Side-chain edits in a minibinder against a YbaB/EbfC family protein

The starting design is a 69-residue minibinder that lies across a strand and neighbouring helices of its target, a YbaB/EbfC family nucleoid-associated protein from Mycolicibacterium.

Target sequence: MSEVPSDDALCAFMTEYARQRSTSTVSGRQALAAVKAEAYSADEAVWACADGQGFVEALMIDDKAIAANTVQDLEDLISDALVDASSRGQAEGTIALSTVQSAYESAGLRSRNGKRITDAGEA

Starting design: SKEKQIRLDKELVKGPDKQIIVFTLDDDDDPKYAIYVKDVNKPDVELYIFDSKEEAEALAEELKKELEQ

The binder's Lys2, Lys4 and Ile6 pair through backbone hydrogen bonds with target Asp63, Ile61 and Leu59, while its sheet covers the target's Phe55–Val56 loop and the helix face from Val71 to Val83. All structures and binding outcomes here are computed, and none is measured. Each mutant is built on and compared with the template, the best design so far, which changes only where stated.

1. The first mutant has aspartate in place of Ser1, tyrosine in place of Lys18 and phenylalanine in place of Gln19. Ser1 has no stable contact, Lys18 grazes target Phe55, and Gln19 rests on Phe55 while hydrogen-bonding to the target's Val56 backbone. Against the template, the mutant loses heavily on predicted affinity. No reliable placement emerges. Phenylalanine cannot make glutamine's hydrogen bond, which is one possible cause.

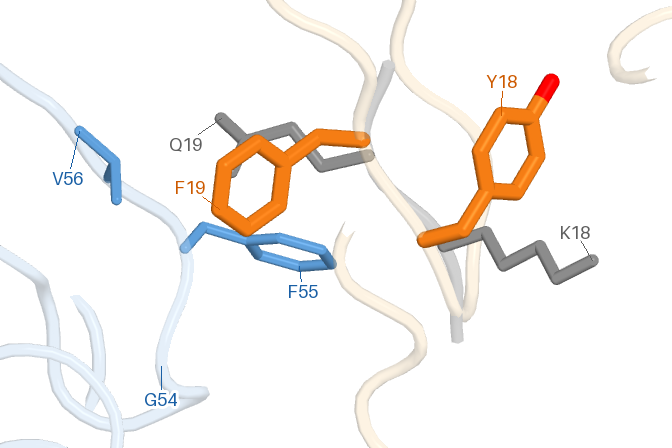
Phenylalanine in place of Gln19 and tyrosine in place of Lys18 near target Gly54, Phe55 and Val56, with old side chains gray, new ones orange and target residues blue. Only one of the repeated predictions is pictured each time, with dashes for its possible hydrogen bonds; the text follows the consensus of the predictions, so the two can differ.

2. Isoleucine goes in place of Leu8 and Leu25, and leucine in place of Ile21. Leu8 covers target Val56, Glu57 and Ala58, Leu25 meets Ile78, and Ile21 brushes Val56. There is reason to expect weaker binding. The placement is again uncertain. These swaps keep size and hydrophobicity, so branching probably matters at one or more sites.

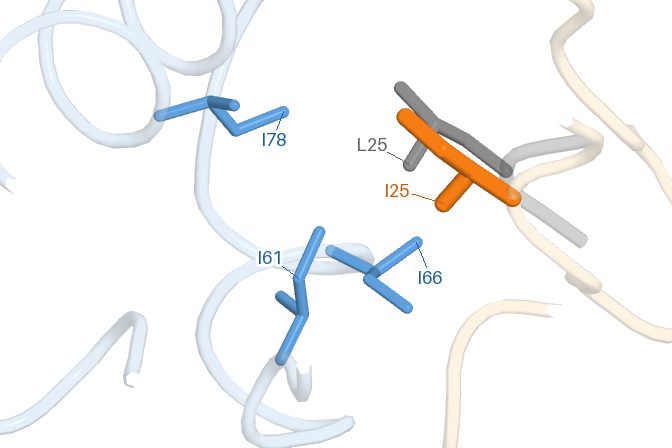
Isoleucine in place of Leu25, with target Ile61, Ile66 and Ile78.

3. Glycine goes in place of the unengaged Ser1, and phenylalanine in place of Asp27, a loop residue skimming target Ile66 and Ala67. Per the model, recognition probably stays intact. Gly1 remains free, and Phe27 lies against target Ile66 and Leu74, adding hydrophobic contact with no evident benefit.

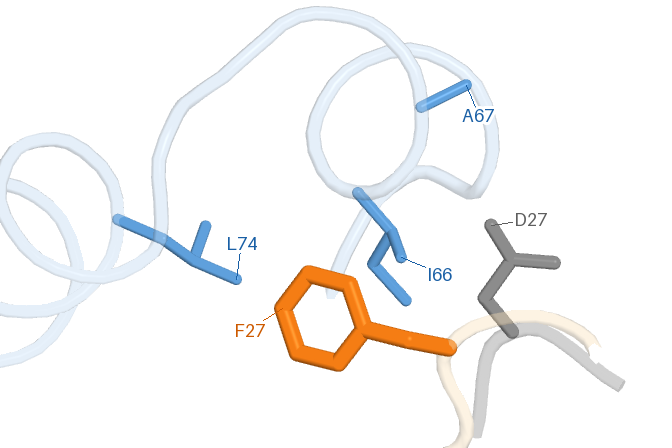
Phenylalanine in place of Asp27, with target Ile66, Ala67 and Leu74.

4. Methionine goes in place of Glu3, which sits in the binder's first strand and only brushes target Met60 through Asp63. Once this edit is made, the binder is predicted to grip much more tightly. Met3 settles against target Val46, Met60, Ile61 and Asp62. A flexible nonpolar chain likely suits this largely hydrophobic patch, and it removes a negative charge beside the target's aspartates. This mutant becomes the template.

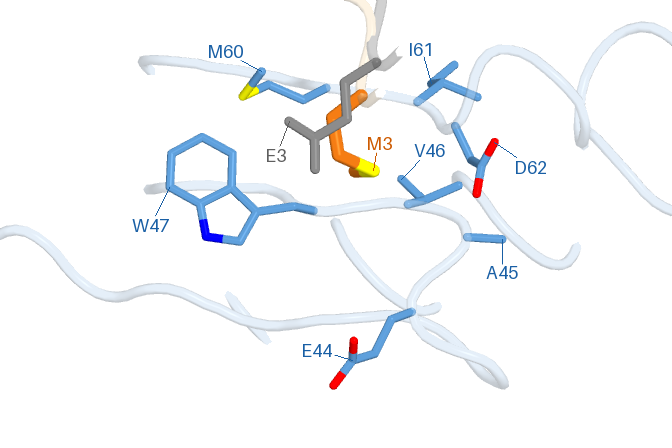
Methionine in place of Glu3, with target Val46, Trp47, Met60, Ile61 and Asp62.

5. Glutamate goes in place of Met3, giving up methionine at that patch, and arginine in place of Gln5, which touches target Met60. Following these edits, computed binding is weaker. Glu3 keeps only Met60, Arg5 skims target Ala58 through Met60, and binder Ile49 leaves target Leu74. Undoing the previous edit could explain the loss, so arginine's share is unknown.

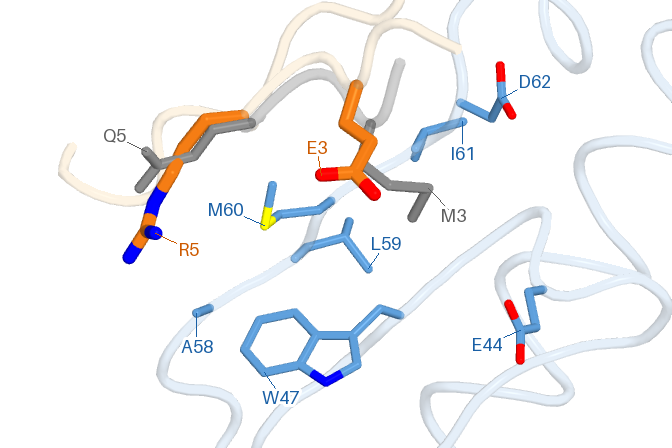
Glutamate in place of Met3 and arginine in place of Gln5, with target Trp47 and Ala58 through Asp62.

6. Valine goes in place of both Leu8, now on target Val56, Ala58 and Leu59, and Phe23, also on Leu59. The mutant falls far behind the template in predicted affinity. It cannot be placed reliably, perhaps because shortening both side chains uncovers Leu59.

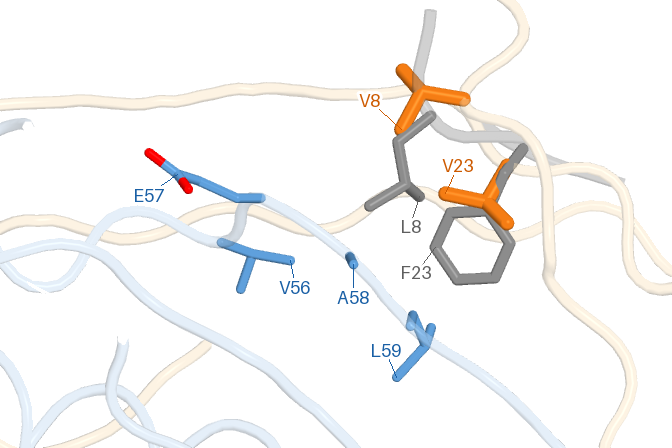
Valine in place of Leu8 and Phe23, with target Val56 through Leu59.

7. Lysine goes in place of Leu8, on that same nonpolar surface. Binding is expected to weaken. Lys8 lies along target Glu57 and hydrogen-bonds to the backbone of Val56 and Glu57, but these polar contacts apparently do not repay the lost hydrophobic cover.

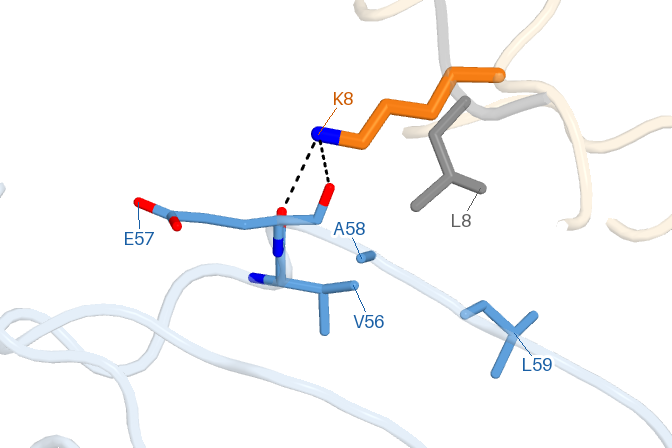
Lysine in place of Leu8, with target Val56 through Leu59.

8. Valine in place of Leu8 is now the only edit at this surface. Per the model, it probably impairs recognition. Val8 seems too short to keep any stable contact, although binder Leu25 gains target Ile66. The loss is smaller than in mutant 6, suggesting that Phe23 also contributes.

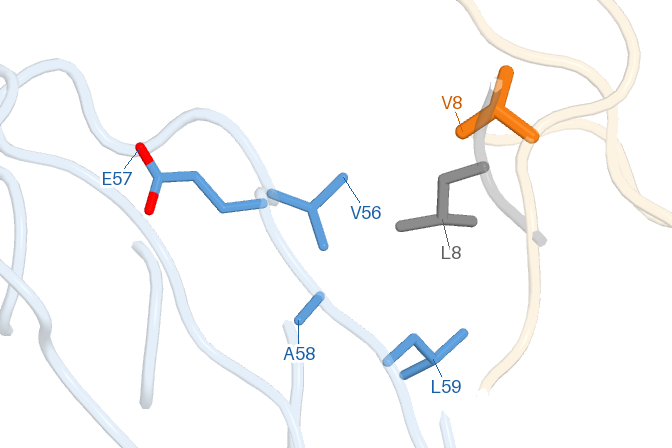
Valine in place of Leu8, with target Val56 through Leu59.

9. Tyrosine goes in place of Ser1, which in this template hydrogen-bonds to target Asp62 and touches Lys64, and histidine in place of Lys38, which grazes target Gly54 and Ser86. With these edits, the modelled grip is looser. Tyr1 only brushes target Glu44, and His38 meets Phe55. Binder Met3 trades target Asp62 for Trp47, and binder Val40 loses its backbone hydrogen bond to target Gln90. The missing hydrogen bonds may outweigh the new contacts.

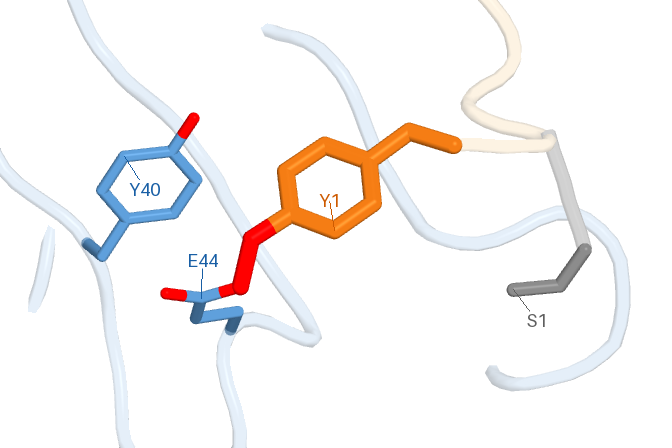
Tyrosine in place of Ser1, with target Tyr40 and Glu44 and the old binder laid onto the new pose.

10. Isoleucine goes in place of Gly15, a loop residue just reaching target Phe55, and glutamine in place of Val45, which sits on target Ser79 and Val83. Following these edits, predicted binding is much weaker. Ile15 adds no contact, Gln45 keeps only Val83, and binder Met3 and Leu8 lose target Val46 and Val56, respectively. Either a strained loop or a polar group on the helix face could be responsible.

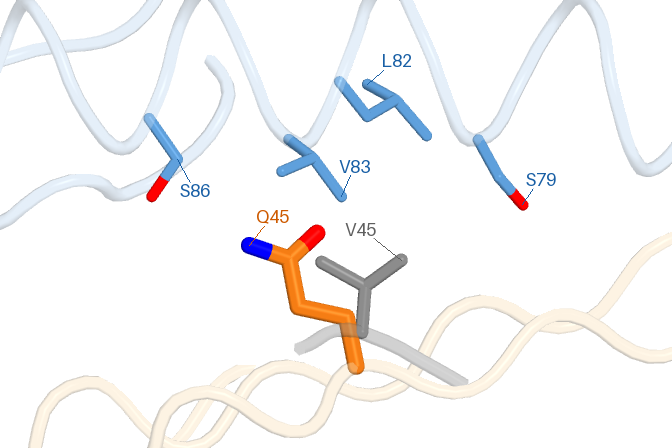
Glutamine in place of Val45, with target Ser79, Leu82, Val83 and Ser86.

11. Valine goes in place of Ile6, which pairs with target Leu59 and touches Leu59 and Ile61, and asparagine in place of Asp27, now against target Ile66. The mutant roughly ties the template on predicted affinity. Val6 preserves isoleucine's contacts, and Asn27 adds target Ala67. Isoleucine's extra carbon appears dispensable.

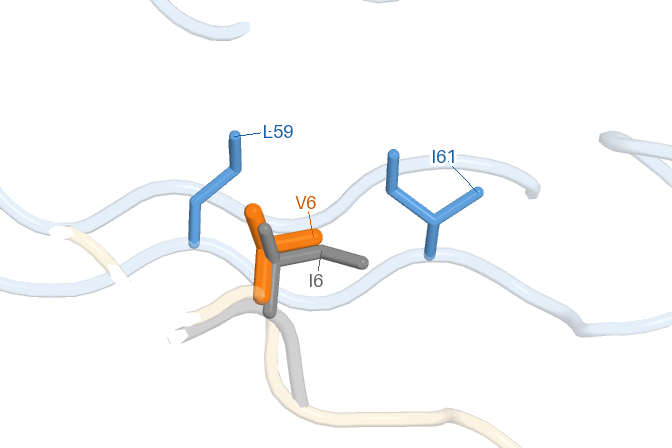
Valine in place of Ile6, with target Leu59 and Ile61.

12. Phenylalanine goes in place of Leu8, on target Val56, Ala58 and Leu59, and alanine in place of Tyr36, on target Val56 and Leu82. There is reason to expect stronger binding. Phe8 spans Val56 through Leu59, while Ala36 only grazes Leu82. Binder Met3, Lys4 and Gln19 gain target Trp47, Asp63 and Val56, respectively, although binder Ser1, Val45 and Ile49 shed contacts. The smaller residue may make room for the new ring, but neither edit is tested alone. This mutant becomes the template.

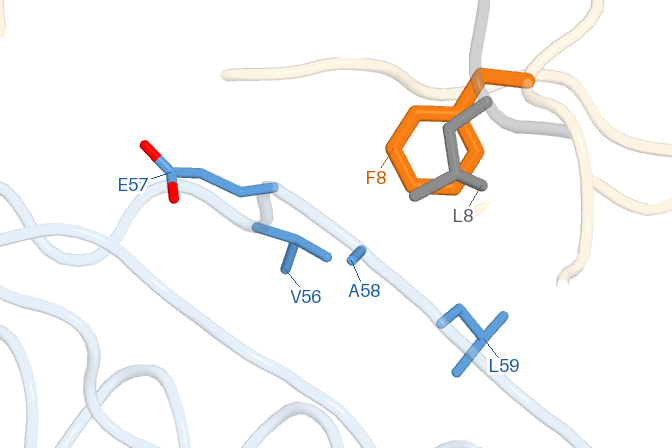
Phenylalanine in place of Leu8, with target Val56 through Leu59.

13. Phenylalanine goes in place of Lys4, which pairs with target Ile61 and touches Asp63. Per the model, recognition is probably severely impaired. Phe4 keeps those contacts, but binder Ser1 loses its hydrogen bond to target Asp62 and binder Phe8 leaves target Val56. The ring may disturb the paired strand, though the contacts do not explain so large a loss.

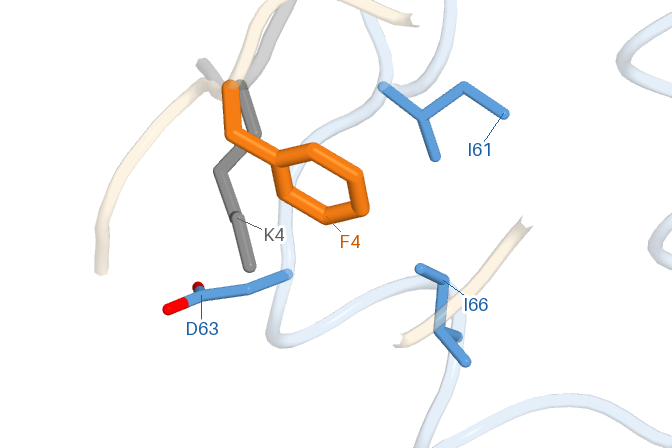
Phenylalanine in place of Lys4, with target Ile61, Asp63 and Ile66.

14. Proline goes in place of Gln5, on target Met60, and valine in place of Ile6, on target Leu59 and Ile61. The binder is predicted to grip about as tightly as the template. Both positions keep their contacts, while binder Asp27 gains target Ile66 and binder Phe8 loses target Val56. Proline is plausibly tolerated because the backbone pairing runs through its neighbours.

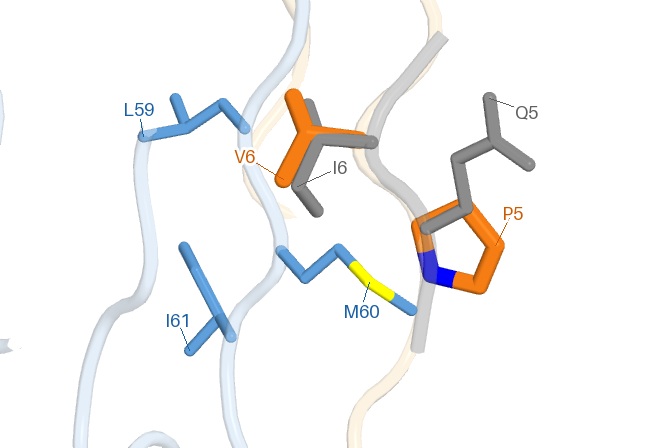
Proline in place of Gln5 and valine in place of Ile6, with target Leu59, Met60 and Ile61.

15. Isoleucine goes in place of Lys4 and valine in place of Ile6, the residues paired with target Ile61 and Leu59, and tyrosine in place of Lys32, which grazes target Val71. Following these edits, modelled binding is stronger. Ile4 adds side-chain contact with Ile61, Val6 keeps its partners, and Tyr32 covers target Val71 and Leu74. Binder Ser1, Lys2 and Asp27 gain contacts, while binder Gln5 and Phe8 lose target Met60 and Val56, respectively. Since Val6 appears in earlier ties, the gain likely comes from strand-favoring Ile4, the Tyr32 ring, or both. This mutant becomes the template.

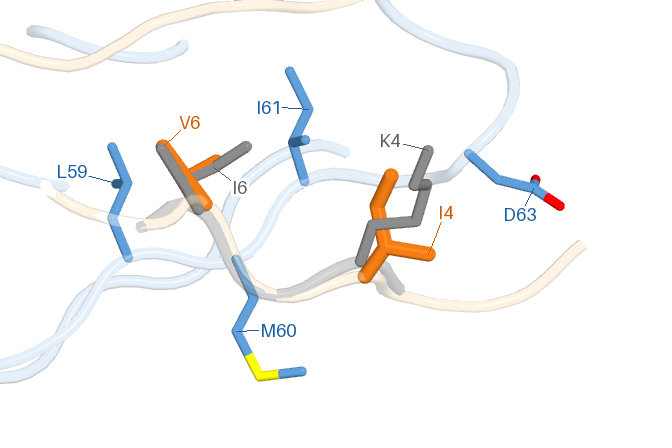
Isoleucine in place of Lys4 and valine in place of Ile6, with target Leu59, Met60, Ile61 and Asp63.

16. Serine goes in place of Asp27, which rests on target Ile66. Against the template, predicted affinity is about level. Ser27 only skims Ile66, consistent with a position that contributes little.

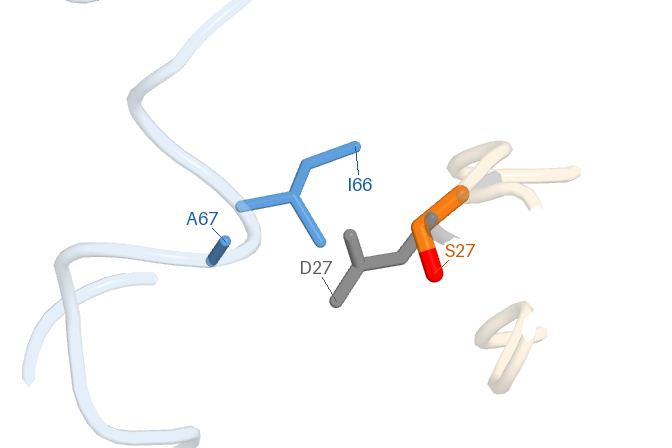
Serine in place of Asp27, with target Ile66 and Ala67.

The best design is mutant 15, which carries Met3, Ile4, Val6, Phe8, Tyr32 and Ala36. Its interface is confidently modelled, and its predicted binding is far stronger than that of the starting design.

Final design: SKMIQVRFDKELVKGPDKQIIVFTLDDDDDPYYAIAVKDVNKPDVELYIFDSKEEAEALAEELKKELEQ

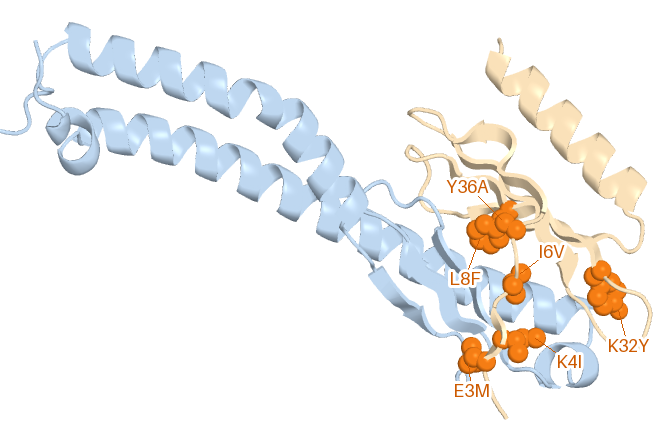
The whole final complex, with the target pale blue, the binder pale orange and side chains that differ from the start as orange spheres.

The predictions favor a binder whose positions 2, 4 and 6 pair with the target's Leu59–Asp63 backbone, flanked by nonpolar side chains. The clearest preference is methionine over glutamate at binder position 3, facing target Val46, Trp47 and Met60. Position 8 favors a large hydrophobic residue over target Ala58 and Leu59, either leucine or, together with Ala36, phenylalanine. Ile4 and Tyr32 are favored jointly, the latter covering target Val71 and Leu74.

The best model also keeps binder Gln19 hydrogen-bonded to target Val56, binder Phe23 on target Leu59, and binder Leu25, Val45, Leu47 and Ile49 along the helix face, though their individual contributions are not isolated. Binder position 6 accepts isoleucine or valine, and position 27 tolerates varied chemistry. The predictions argue against valine or lysine at position 8 and phenylalanine at position 4 and, less certainly, against replacing Gly15, Gln19, Phe23 or Val45.